The target is phosphoglycerate mutase from Flavobacterium.

Target sequence: MTITSAQDTYTTIYLIRHAEKADTSADTHLSEAGKERAVRWMEYLVANRIQAIYTTPYNRTRETAQPLADALNMKPIEYSPRDMDLAAIIKKHENSAVLIVGHSNTIPGYINRLTGKDEYSDIPEDEFGRLYMVNVENGKVIDIQIEEL

Starting nanobody, numbered sequentially rather than by an antibody scheme: QVQLQESGGGLVQAGGSLRLSCAASGSLSNVLIMGWYRQAPGKEREFVAGITSGGIPFYADSVKGRFTISRDNAKNTVYLQMNSLKPEDTAVYYCAVLKRLGPTSRRPISRTEYYWGQGTQVTVSS

Here is the predicted structure of the unmutated complex.
């Protein structure tokens, strides 16, 4: 007699900071280097079954996500940096992947809040190629990986 | 193996038009994107336009509104219609195919690999 077990669930959350800025103005656009990096993010991520893209309401985060959003024919979902809750994202996106584009002083904090550990500090201000990957199986964080693009 | 054959480059005056073609052959399973990159002297290769396997076109900001990418699925051929050409568009244009190298995975990063054509020169004189 074969007993069918419940199917495991697996979710990946990709988190990146916005790419290089054109200047220091309050809602600056990406620099040319930033636009090139946004394309590299698209190339790196397009094969990873991303079903939603989240950006803050700033030009630099929207533009960082735009090449991937175009390639996937998606409209990014806007979020307030204060209101991001990765536990809610995991619950909403079972058996899929999402991309969250945020800021040097927010992305590590979202992960720390999820895990309850003070493990990740702010992203260095000259670092734009860091990818955080939070892997969740059956509702539990099983791994966090960091790669550099 | 993916083989890419480009055509349609040449010399054109500013404001003019060219149409590039790229015929793909060989192993075309798991193709995600077909598209065009360009490289001007002394610069890094940069993305120009792409089209997904589902037919969704997308463009670099610098060419949006002037260039149109399309494809003929029966011939595995992608086209780049380049209108309102500027001297800044002068470059070697490379056809590119991006393939997924492994099966779709629920794990963090699927690997991808580019296949490149040999390039075709586009020169826009003022």

All structures and binding effects described here are computed by a model, not measured.

## Variant 1: I33Q

Q: What happens when I33, in the binder's CDR1 loop, becomes glutamine?

A: I33Q is disfavored by the calculation, so the starting design remains the reference, the best design so far. I33 rests against target V46, whereas the variant cannot be placed on the target with confidence. A polar amide is probably a poor substitute for a hydrocarbon side chain beside valine.

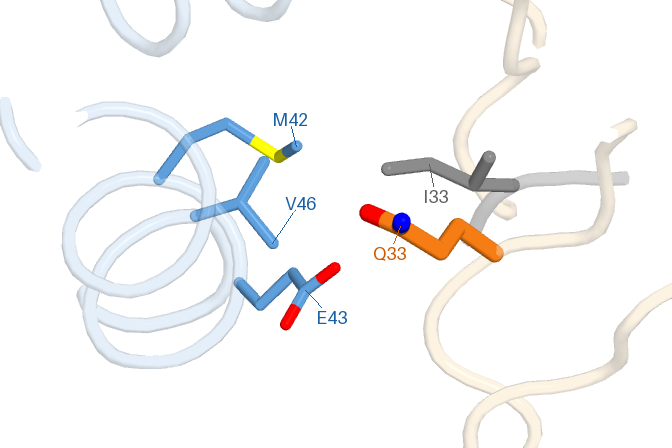
I33Q is shown with the old side chain in gray, the new one in orange, and target M42, E43 and V46 in blue. The close-ups each come from a single predicted structure, whose polar contacts are dashed; the description keeps to bonds found in a majority of the models.

## Variant 2: L98F

Q: How does an aromatic ring fare in place of the CDR3 residue L98?

A: By the score, L98F is inferior to the reference and is dropped. L98 only grazes target E43 and V46, yet phenylalanine leaves the binding arrangement uncertain. Light contact need not mean spare room, and the rigid ring may be the wrong shape for this space.

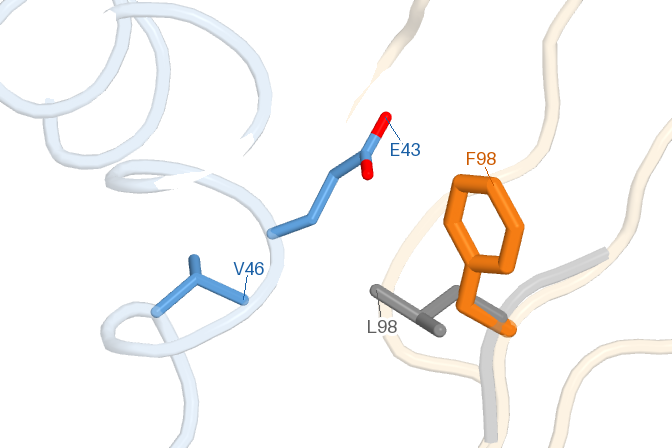
L98F is overlaid on the earlier design's pose, beside target E43 and V46.

## Variant 3: L98D

Q: What does aspartate do at the same binder position?

A: The calculation disfavors L98D, and leucine stays. No reliable complex emerges, so the reason must be inferred from leucine's surroundings. Aspartate would bring a negative charge near target E43 and remove nonpolar surface next to target V46.

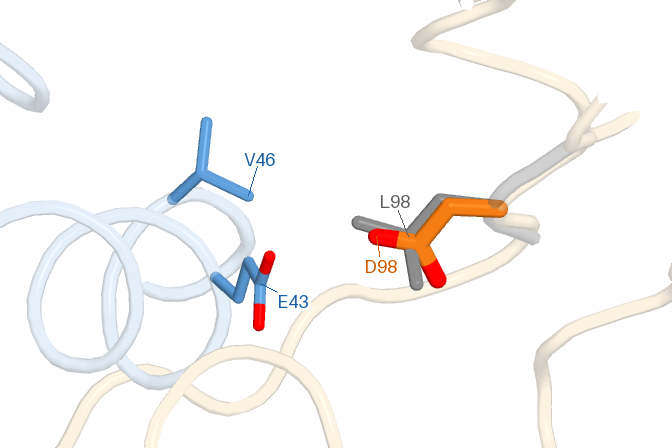
L98D is superimposed on the earlier design's pose, with target E43 and V46.

## Variant 4: F58D

Q: What follows when F58, in the binder's CDR2, becomes aspartate?

A: F58D scores as inferior and is set aside. The phenylalanine lies against target M42, D70 and A71, while the variant has no dependable placement. Aspartate probably gives up the nonpolar packing, and its charge may be repelled by target D70.

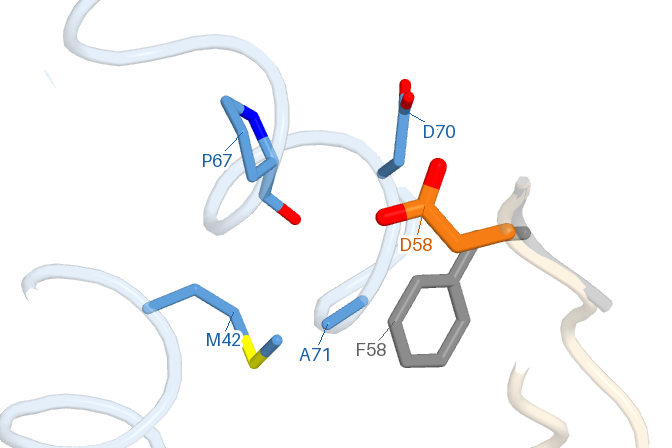
F58D is laid onto the earlier design's pose, near target M42, P67, D70 and A71.

## Variant 5: R100W

Q: How does tryptophan compare with arginine at position 100 of CDR3?

A: R100W is disfavored, leaving the reference unchanged. R100 leans on target A47, and with tryptophan the model finds no convincing way to seat the binder. Arginine's flexible chain may fit along this target loop in a way that a broad, stiff ring cannot.

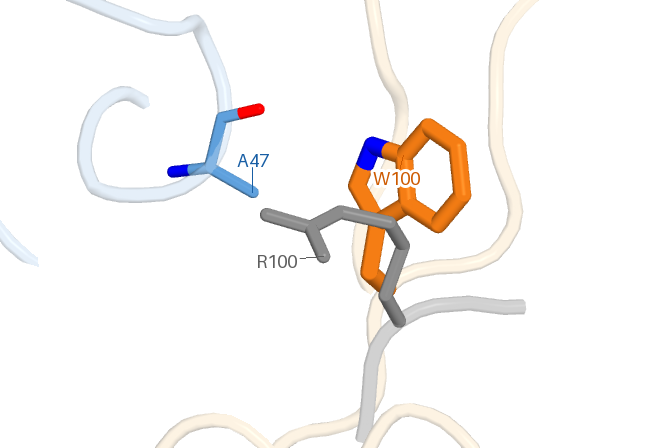
R100W appears next to target A47.

## Variant 6: S110T

Q: What is the effect of adding a methyl group to the CDR3 residue S110, making it threonine?

A: The calculation favors S110T, and this variant becomes the reference. S110 touches target A47, hydrogen-bonds to that residue's backbone, and uses its own backbone to bond with target N48. T110 keeps all of this and adds a side-chain hydrogen bond to N48. Threonine's branch may hold the hydroxyl in an orientation that suits the target loop.

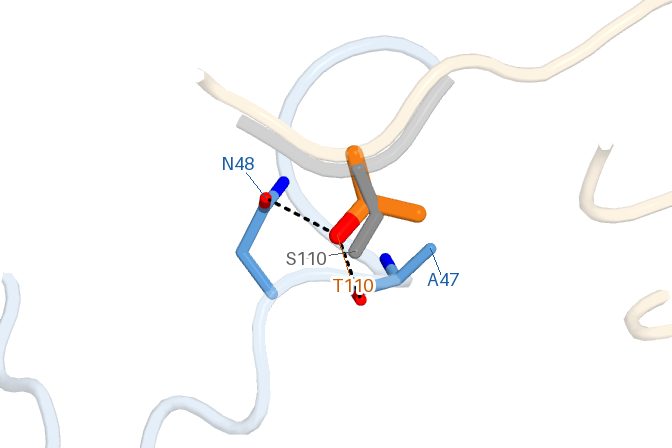
S110T is shown with target A47 and N48.

## Variant 7: L98I

Q: What happens when binder L98 is exchanged for its isomer, isoleucine?

A: L98I is far inferior by the score and is not kept. Leucine's faint contact with target E43 and V46 gives way to a complex that cannot be modelled reliably. Size and hydrophobicity hardly change, so branching closer to the backbone may disturb CDR3. Such light contacts do not explain the size of the penalty.

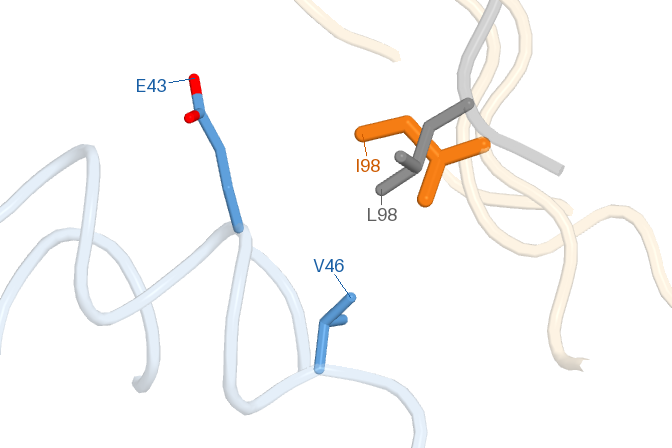
L98I is drawn beside target E43 and V46.

## Variant 8: R107P

Q: How does the design respond to proline in place of R107 in CDR3?

A: R107P is about level with the reference, which keeps its arginine. R107 sits against target Y10 and, in this reference, forms a salt bridge with target E137. Proline retains the Y10 contact and loses the bridge. That charge pair may contribute little, or a stiffer loop may offset its loss.

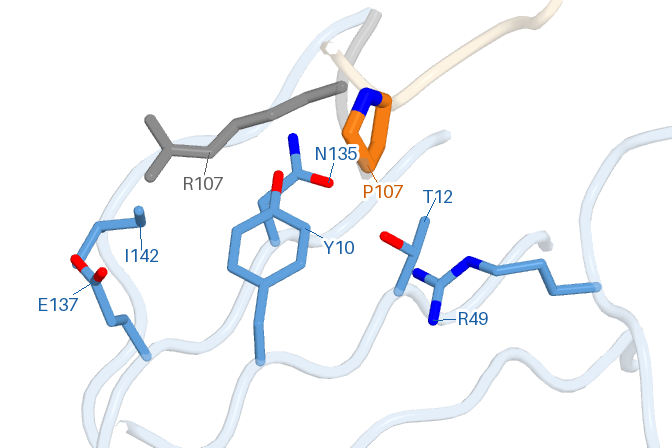
R107P is shown among target residues including Y10, N135 and E137.

## Variant 9: F58V

Q: What does valine do in place of the CDR2 residue F58?

A: F58V is strongly favored by the calculation and joins S110T in the reference. V58 preserves the ring's contacts with target M42, D70 and A71 and also reaches P67. Elsewhere, binder F47 now meets target M42, and binder I109 meets target L131. The smaller side chain may let the surfaces settle closer together. Since aspartate is disfavored here, the position seems to need nonpolar character as well as compactness.

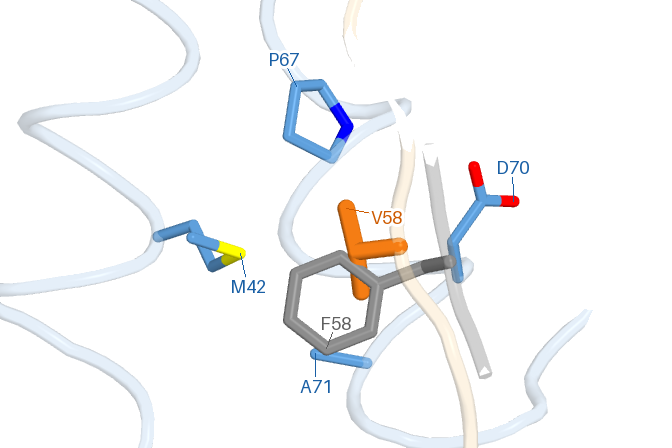
F58V appears with target M42, P67, D70 and A71.

## Variant 10: I109P

Q: What comes of replacing I109 in CDR3 with proline?

A: The score is essentially unchanged by I109P, and the mutation is not carried forward. I109 nestles against target Y14, Y44, L131 and M133, of which proline keeps only Y44. However, the neighboring binder residue P108 picks up target T12, Y14 and N135. The loop appears to make up for the loss by redistributing its packing.

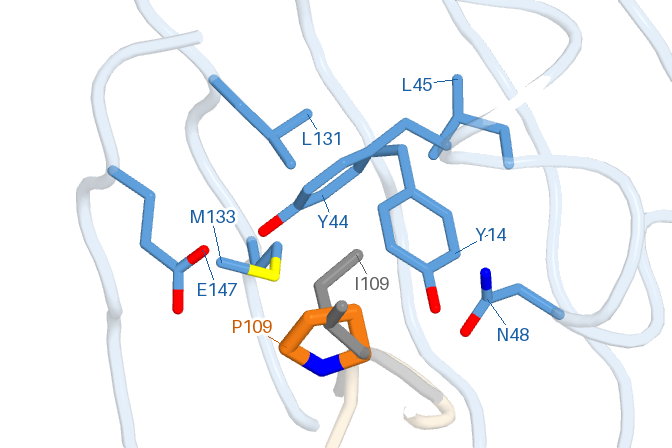
I109P is drawn among target residues including Y14, Y44, L131 and M133.

## Variant 11: T110S

Q: With V58 in place, what happens if binder T110 returns to serine?

A: T110S is inferior by the score, so threonine stays. Serine still touches target A47 and keeps its backbone bond to target N48, but the side-chain hydrogen bonds to N48 and the A47 backbone disappear. Binder I109 also loses contact with target L131. Threonine is thus preferred in both backgrounds, consistent with its methyl group helping to position the hydroxyl.

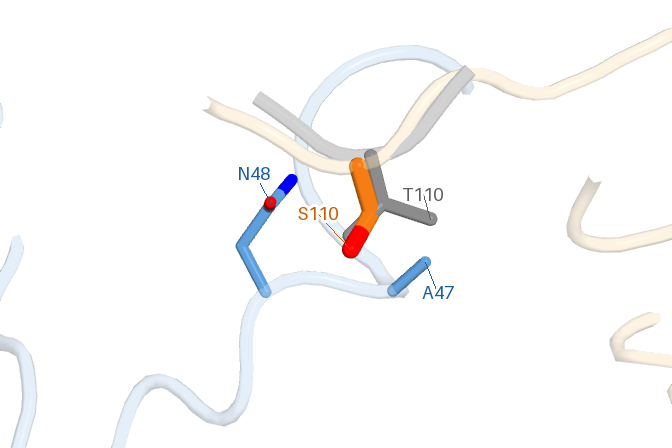
T110S is shown next to target A47 and N48.

## Variant 12: T52L

Q: How does leucine fare in place of T52 in CDR2?

A: The calculation disfavors T52L, and the reference stands. T52 contacts target A71, and leucine extends to target V46 as well. At the same time, binder F47 and V58 both lose their packing against target M42. The longer side chain may prop this region apart, gaining a local contact at its neighbors' expense.

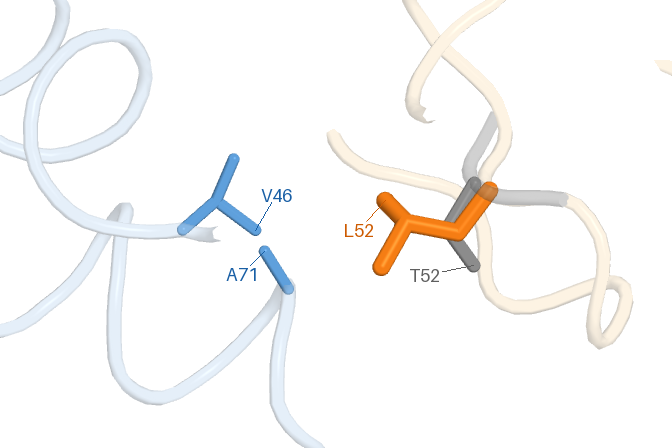
T52L appears beside target V46 and A71.

## Variant 13: I33R

Q: What is the result of turning the CDR1 residue I33 into arginine?

A: I33R is heavily disfavored and is discarded. In the current reference I33 lies against target M42, while the arginine variant yields no trustworthy complex. Together with I33Q, this suggests that the site suits a compact hydrophobic residue better than a longer polar or charged one.

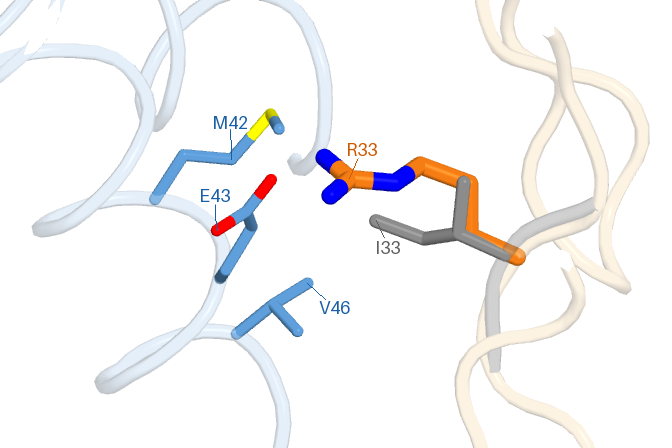
I33R is overlaid on the earlier design's pose, with target M42, E43 and V46.

## Variant 14: Y114R

Q: What is the result of turning the CDR3 residue Y114 into arginine?

A: Y114R is superior by the score and enters the reference. Tyrosine lies against target E43 and hydrogen-bonds to it, while arginine keeps the packing and forms a salt bridge. Pairing opposite charges is a plausible source of the gain, though other contacts shift too.

Binder L32 gains contact with target V46, the backbone of binder F47 bonds to target E36, and binder R111 hydrogen-bonds to target Y44. In exchange, binder F47 leaves target M42, binder I109 leaves target L131, and binder T110 loses its bond to the target A47 backbone.

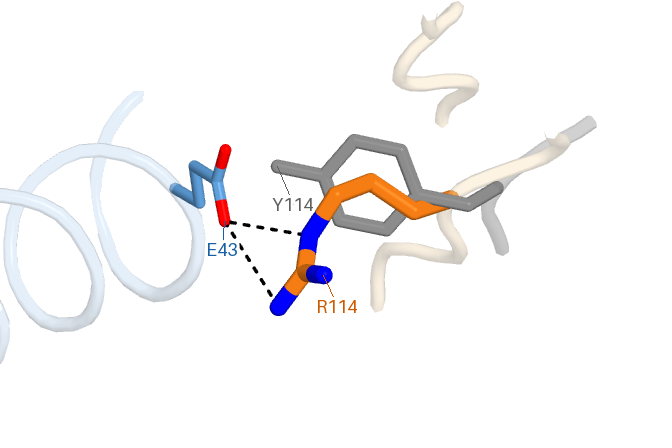
Y114R is shown with target E43.

## Variant 15: I56R

Q: How does arginine compare with isoleucine at position 56 of CDR2?

A: The calculation has no clear preference for I56R or the reference, so isoleucine is retained. I56 touches target N73, and arginine adds target A71. Binder D61 and I109 gain packing against target K35 and L131, respectively, and binder T110 regains its bond to the target A47 backbone. Binder R111, however, loses its hydrogen bond to target Y44 and its salt bridge with target E147. These changes may roughly cancel.

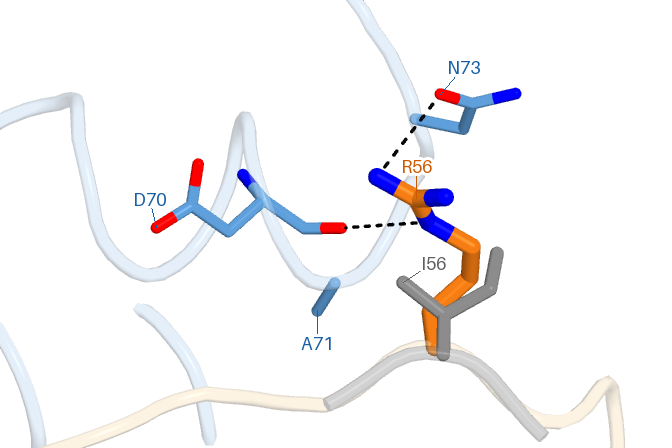
I56R is drawn near target D70, A71 and N73.

## Variant 16: L32F

Q: What happens when L32 in CDR1 becomes phenylalanine?

A: By the score, L32F is far inferior, and leucine is kept. L32 fits against target V46 and A47, whereas the variant's position on the target is uncertain. Both side chains are hydrophobic, so the ring's bulk or shape is the likelier problem.

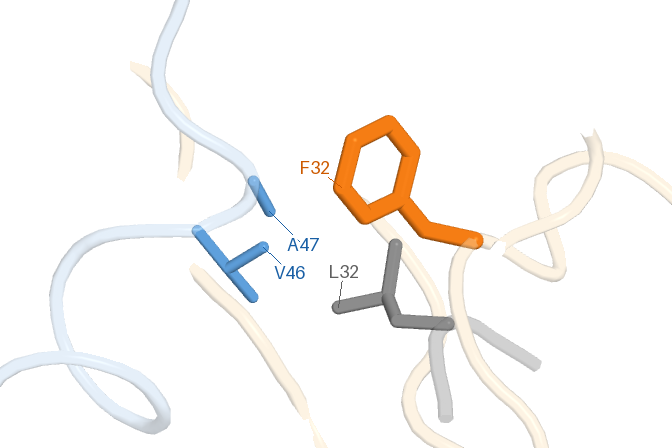
L32F appears with target V46 and A47.

## What the target wants from a binder

The best design overall carries F58V, S110T and Y114R. The calculation strongly favors it over the start, and its interface is predicted with confidence.

Final sequence: QVQLQESGGGLVQAGGSLRLSCAASGSLSNVLIMGWYRQAPGKEREFVAGITSGGIPVYADSVKGRFTISRDNAKNTVYLQMNSLKPEDTAVYYCAVLKRLGPTSRRPITRTERYWGQGTQVTVSS

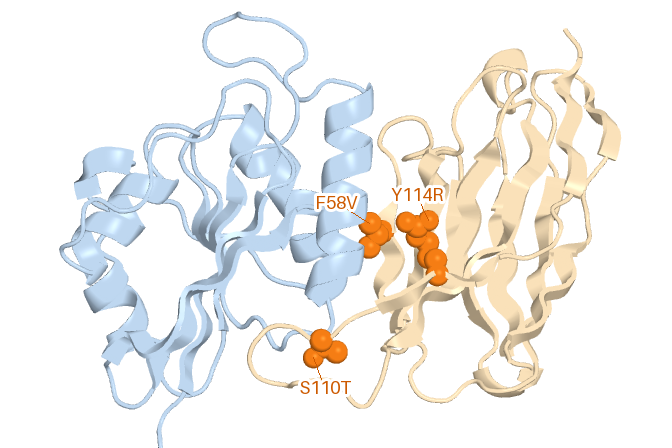
The whole final complex is shown with the target in pale blue, the binder in pale orange, and the side chains that differ from the start as orange spheres.

Against the target's nonpolar surface around M42, V46, A47, P67 and A71, the predictions favor modestly sized aliphatic side chains: leucine at binder position 32, isoleucine at 33 and valine at 58. Nearby, threonine is preferred to leucine at 52, and leucine outranks every alternative tried at 98.

For polar contacts, they favor threonine at binder position 110, against the target's A47 and N48 loop, and arginine at 114, paired with target E43. That glutamate also accepts a hydrogen bond from binder Y37. The modelled salt bridges from binder D61 to target K35 and from binder R111 to target E147 are not tested by mutation. Binder positions 56, 107 and 109 each tolerate the one substitution tried.

The predictions argue against aromatic rings at binder positions 32, 98 and 100, aspartate at 58 or 98 near the target's acidic residues, and glutamine or arginine at 33. Even isoleucine at 98 is strongly disfavored, so shape appears to matter alongside chemistry.